The target is a DUF4259 domain-containing protein from Corynebacterium. Its site centers on a helix where exposed hydrophobic side chains lie among arginines.

Target sequence: MGTWNYGPFDNDHALDAVRALADGSFKMDRFRFDCGELPLDSAQAEVVVALVAVMNGHLPSDEFEEALAFEFSFHDRIWLRRQVRALLTSRDSDLYEQWQEAGELDQWLAATRYATGVSRRARRRTAKATRKRARG

Starting minibinder, 85 residues: SVKEKIKKIEKEIAKLEKEVLKRLRRQGLKEKLSLVENYQEEVERQKALYKKGMITEEQFLKIAKAYLKFLKKMMALLKKIEAAQ

All structures and outcomes described here are computed, and none has been measured in the laboratory.

At the start, the binder's second and third helices lie against target F74, I78, R77 and R81, with outlying contacts to target N56, E71 and R124. Each variant makes one substitution in the template, meaning the best design so far.

What does E41K do in binder helix 2, where the glutamate forms a salt bridge with target R124? It is predicted to destabilize the complex severely, and no reliable binding arrangement emerges. Lysine reverses the charge, so repulsion from the target's arginine-rich loop is a likely cause.

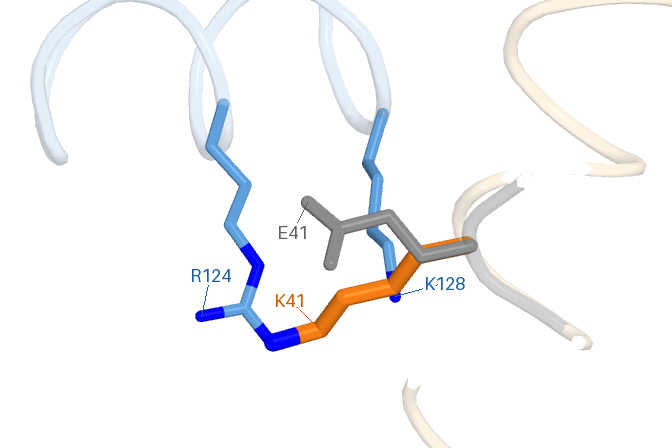
E41K is laid onto the earlier design's pose near target R124 and K128, with the old side chain gray, the new one orange and target residues blue. Dashes in these pictures mark polar contacts in a single prediction; the description keeps to bonds found in a majority of the models.

How does K52E fare, given that this helix 2 lysine only grazes target R135? The substitution is predicted to destabilize the complex, leaving the binder's placement uncertain. So faint an original contact does little to explain the result.

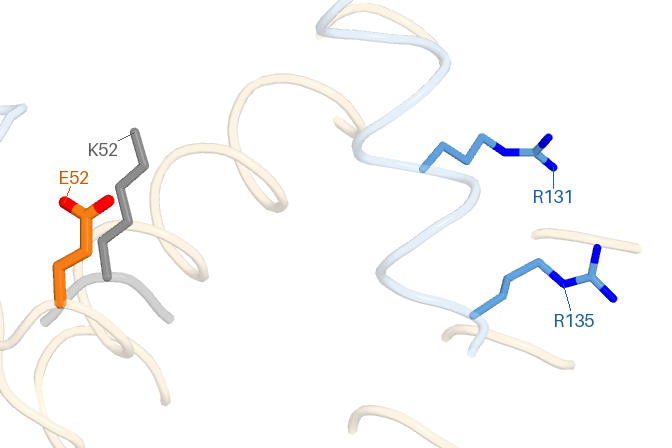
K52E is shown with target R131 and R135.

What if E41D shortens the helix 2 side chain that pairs with target R124? This variant is predicted to stabilize the complex and becomes the template. The binder shifts, and D41 has no lasting target contact. Since the salt bridge is gone, the contacts do not explain the gain, though the contrast with lysine suggests that charge matters more here than that particular pairing.

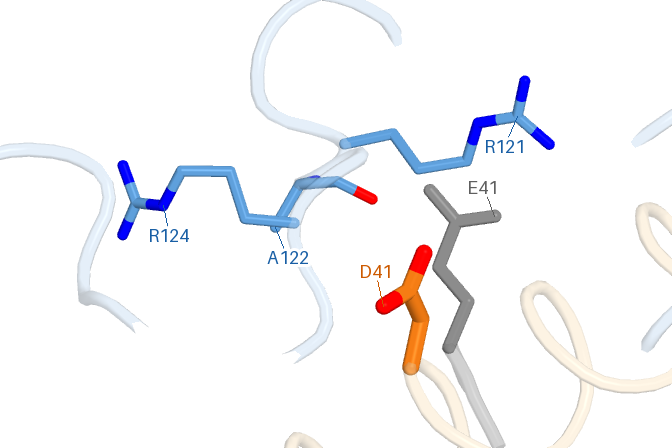
E41D is shown with target R121, A122 and R124.

In a binder loop, I55 brushes target L68; what comes of I55L? It is predicted to destabilize the complex, with no dependable pose. Leucine is as large as isoleucine but branches farther from the backbone. That might affect the loop's shape, but the contacts offer no clear reason.

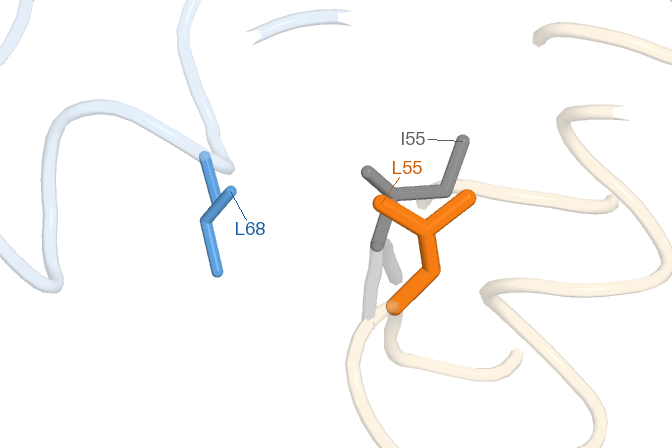
I55L is shown beside target L68.

What happens when R45W replaces a helix 2 arginine that rests against target R81 despite their like charges? The variant is predicted to destabilize the complex greatly, and the binder cannot be placed with confidence. Arginine's long, flexible side chain may supply packing that outweighs the repulsion and that a rigid indole ring cannot reproduce.

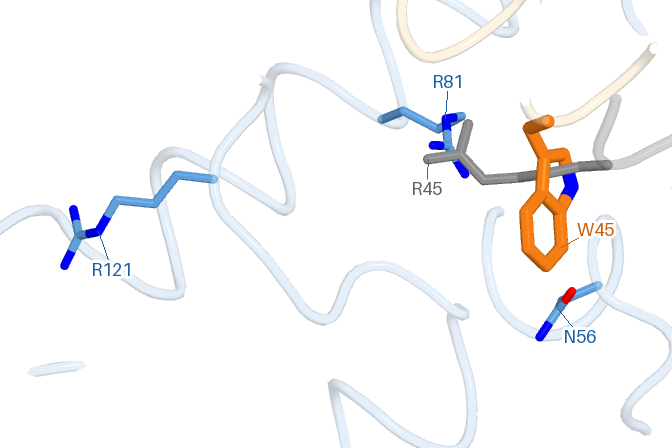
R45W is shown with target N56, R81 and R121.

Binder E42, in helix 2, lies against target F74 and R77 and forms salt bridges with R77 and R81; what does E42W bring? It is predicted to destabilize the complex severely. No convincing pose remains, probably because tryptophan removes the charge pairing and forces a bulky ring into the middle of the interface.

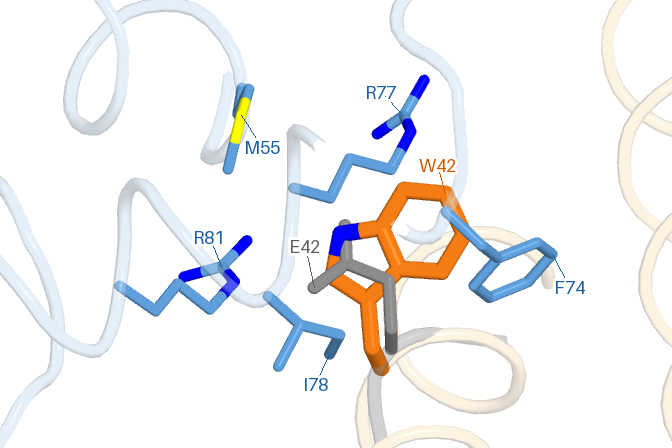
E42W is overlaid on the earlier design's pose among target M55, F74, R77, I78 and R81.

How does the complex respond to K62V, at a helix 3 lysine that forms a salt bridge with target E71? The substitution is predicted to destabilize it strongly, and the binder's position becomes unclear. Short, uncharged valine cannot pair with the glutamate, which suggests that the bridge helps orient this template. Valine is also less suited to helices.

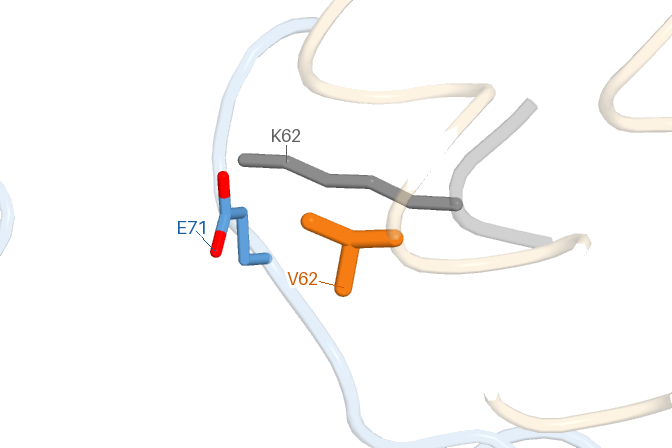
K62V is shown beside target E71.

What follows from R25E in binder helix 1, where the arginine has no regular contact with the target? This change is predicted to destabilize the complex. The pose moves, yet E25 makes no lasting target contact either. An indirect effect on the binder's fold or overall charge is possible, but the interface supplies no explanation.

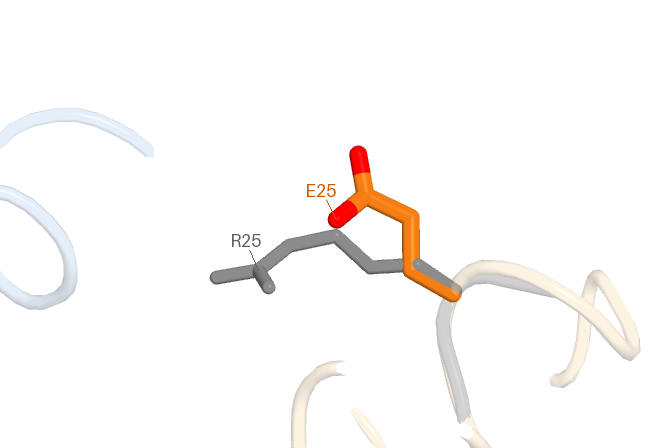
R25E is shown with the old binder laid onto the new pose and no target residue near enough to draw.

In helix 2, binder Y39 nestles against target F74 and I78; how does Y39H compare? It is predicted to destabilize the complex greatly, giving no trustworthy pose. Histidine keeps a ring, but a smaller and more polar one that probably covers this hydrophobic patch poorly.

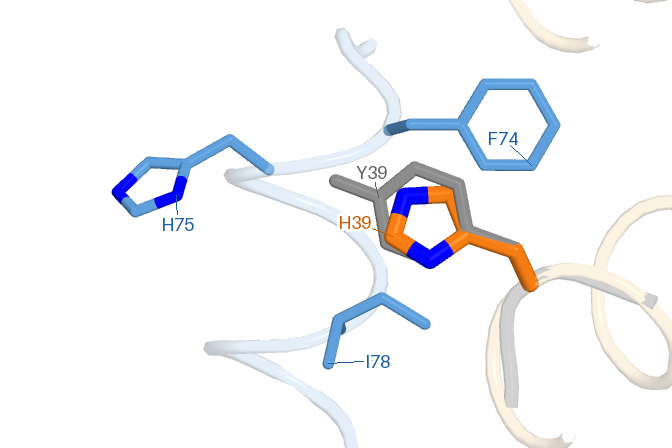
Y39H is overlaid on the earlier design's pose beside target F74, H75 and I78.

What about E42Q, at the helix 2 glutamate that touches target F74 and pairs with R77 and R81? The variant is predicted to destabilize the complex severely, with no well-defined placement. Glutamine keeps nearly the same shape while dropping the charge. That makes it a cleaner comparison than tryptophan and points to negative charge as the feature needed here.

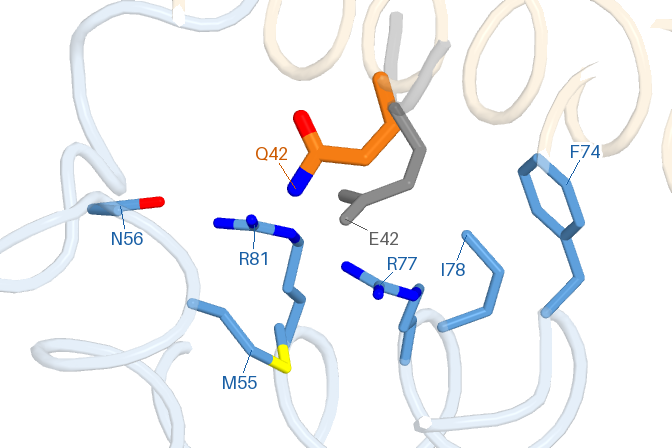
E42Q is overlaid on the earlier design's pose, with target residues including F74, R77, I78 and R81.

Binder V43 sits against target F74 from helix 2; what is the effect of V43L? Leucine is predicted to destabilize the complex, and the binding arrangement is uncertain. Both side chains are hydrophobic, so the difference probably lies in how their shapes meet the target's ring.

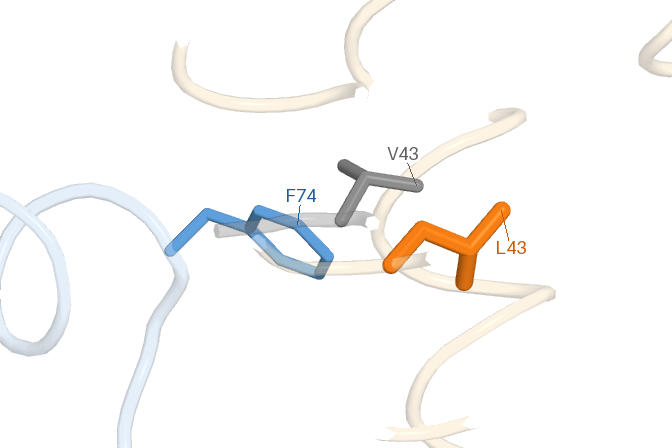
V43L is shown beside target F74.

Where does Y39Q lead, replacing the helix 2 tyrosine that covers target F74 and I78? It is predicted to destabilize the complex strongly, and no reliable pose is found. Glutamine can form hydrogen bonds but has no ring. Together with the histidine result, this suggests a need for a broad aromatic surface.

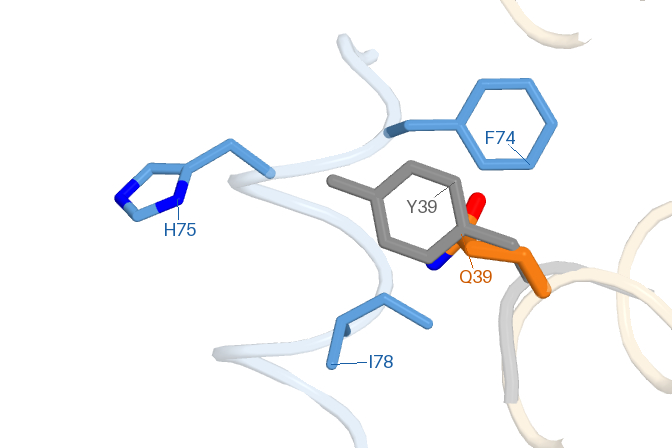
Y39Q is overlaid on the earlier design's pose near target F74, H75 and I78.

What does N38D do to a helix 2 position whose asparagine leans on target I78? The substitution is predicted to stabilize the complex greatly, and it joins E41D in the template. D38 lies against target R82 and forms salt bridges with R82 and R85. As the pose shifts, binder S34 gains hydrogen bonds to target R82, and binder L35 settles against the same arginine. Binder Q46, L49 and M54 lose their respective contacts with target M55, N56 and G57. Aspartate adds charge with little change in size, so pairing with the arginines probably drives the gain and outweighs those losses.

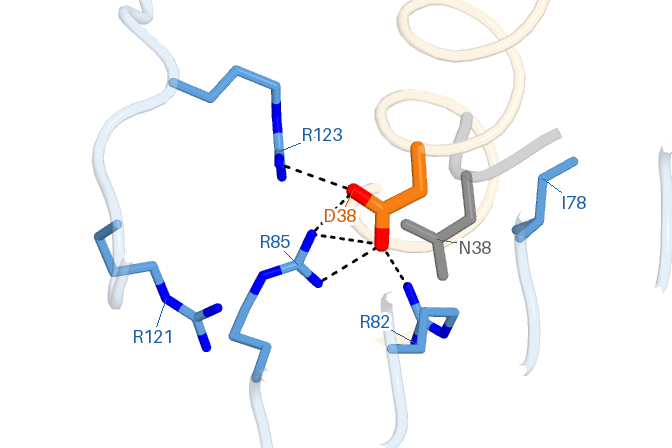
N38D is shown with target I78, R82, R85, R121 and R123.

How does R45H fare, with the helix 2 arginine still lying alongside the like-charged target R81? It is predicted to destabilize the complex severely. H45 only skims target R77 and seems too short to preserve the packing against R81. As with tryptophan, removing an apparent charge conflict fails to make up for whatever arginine contributes.

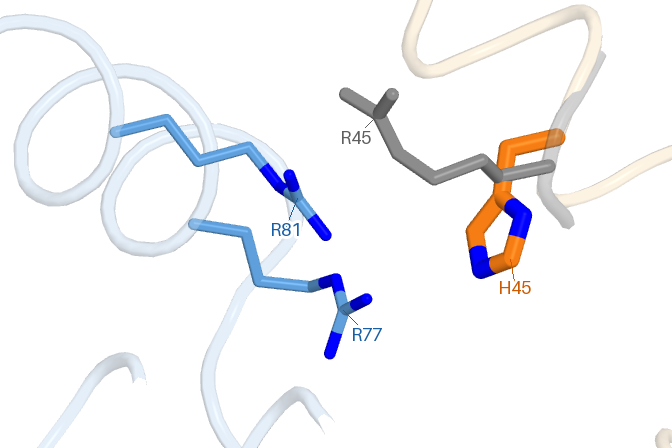
R45H is shown with target R77 and R81.

What results from V43F, at the helix 2 valine touching target F74? This variant is predicted to stabilize the complex, so the template now carries N38D, E41D and V43F. F43 keeps the contact with F74, while the pose shifts and binder E42 loses its salt bridge to target R77. A flat aromatic ring may fit against F74 better than branched valine or leucine, although leucine was tried on an earlier template.

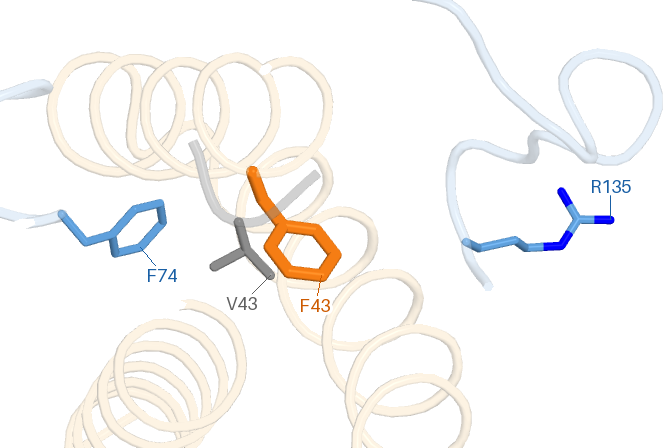
V43F is shown with target F74 and R135.

In helix 3, binder F70 has no consistent target contact; what does F70K change? It is predicted to destabilize the complex. K70 touches target F74 and H75 and hydrogen-bonds to H75, and binder E42 regains its bridge to target R77. However, hydrogen bonds from binder S34 to target R82 and from binder Y39 to target H75 disappear. The new contacts may be worth less than those displaced, or phenylalanine may help support the binder's own fold.

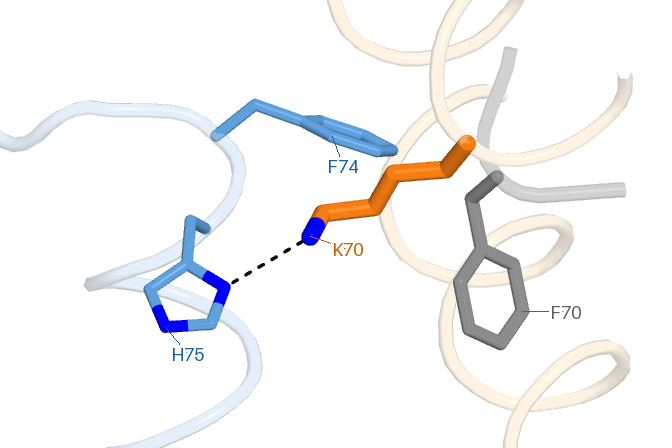
F70K is shown with target F74 and H75.

What is the effect of K52S, at a helix 2 lysine that has no persistent target contact in this template? It is predicted to leave the stability of the complex about the same, and the template is kept. S52 likewise has no regular partner, while the pose shifts and binder E37 loses its salt bridge to target R121. Lysine appears dispensable here, so the earlier K52E result may reflect the added negative charge or the different template.

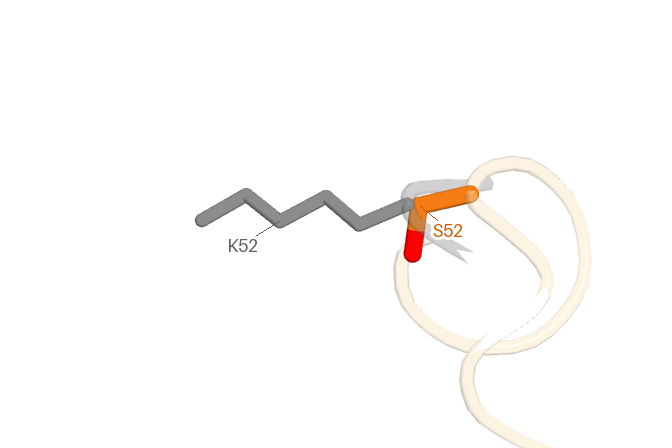
K52S is shown with no target residue close enough to draw.

The best design overall combines N38D, E41D and V43F. Together they are predicted to stabilize the complex greatly relative to the start, and the interface is modelled with confidence.

Final sequence: SVKEKIKKIEKEIAKLEKEVLKRLRRQGLKEKLSLVEDYQDEFERQKALYKKGMITEEQFLKIAKAYLKFLKKMMALLKKIEAAQ

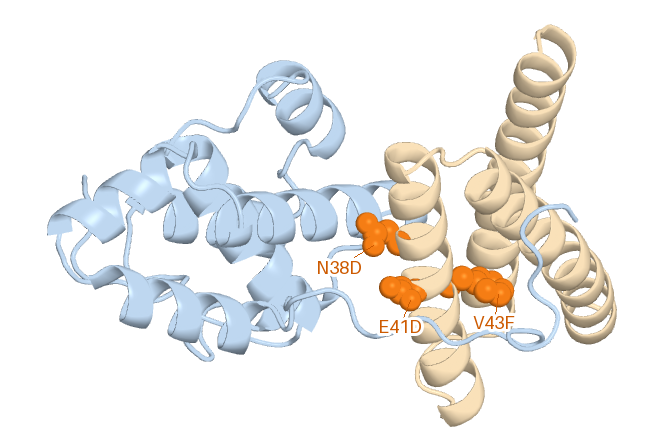
The whole final complex is shown with the target pale blue, the binder pale orange and the side chains that differ from the start as orange spheres.

Against this target, the predictions favor a binder that covers the hydrophobic patch with aromatic side chains, chiefly from helix 2. Binder Y39 lies against target F74, H75 and I78 and hydrogen-bonds to H75. Phenylalanine is the favored residue of those tried at binder position 43, where it meets target F74 along with I63 and Y67 from helix 3.

Around that patch, the predictions favor acidic side chains facing the target's arginines. In the final model, binder D38 pairs with target R82, R85 and R121, and binder E42 with target R81. Binder D41, which had no steady partner when introduced, pairs with target R121 and R124. Binder S34, E37 and Q40 add polar contacts, though no variant tests them. Arginine remains preferred at binder position 45, where it rests against target R81.

The predictions argue against a positive charge at binder position 41, loss of the acid at 42, smaller polar residues at 39, leucine at 43, and histidine or tryptophan at 45. They also favor keeping binder R25, I55, K62 and F70 over the replacements tried, even though these lie outside the final interface. Added negative charge is disfavored at binder positions 25 and 52, and favored at 38, where it can meet the target's arginines directly.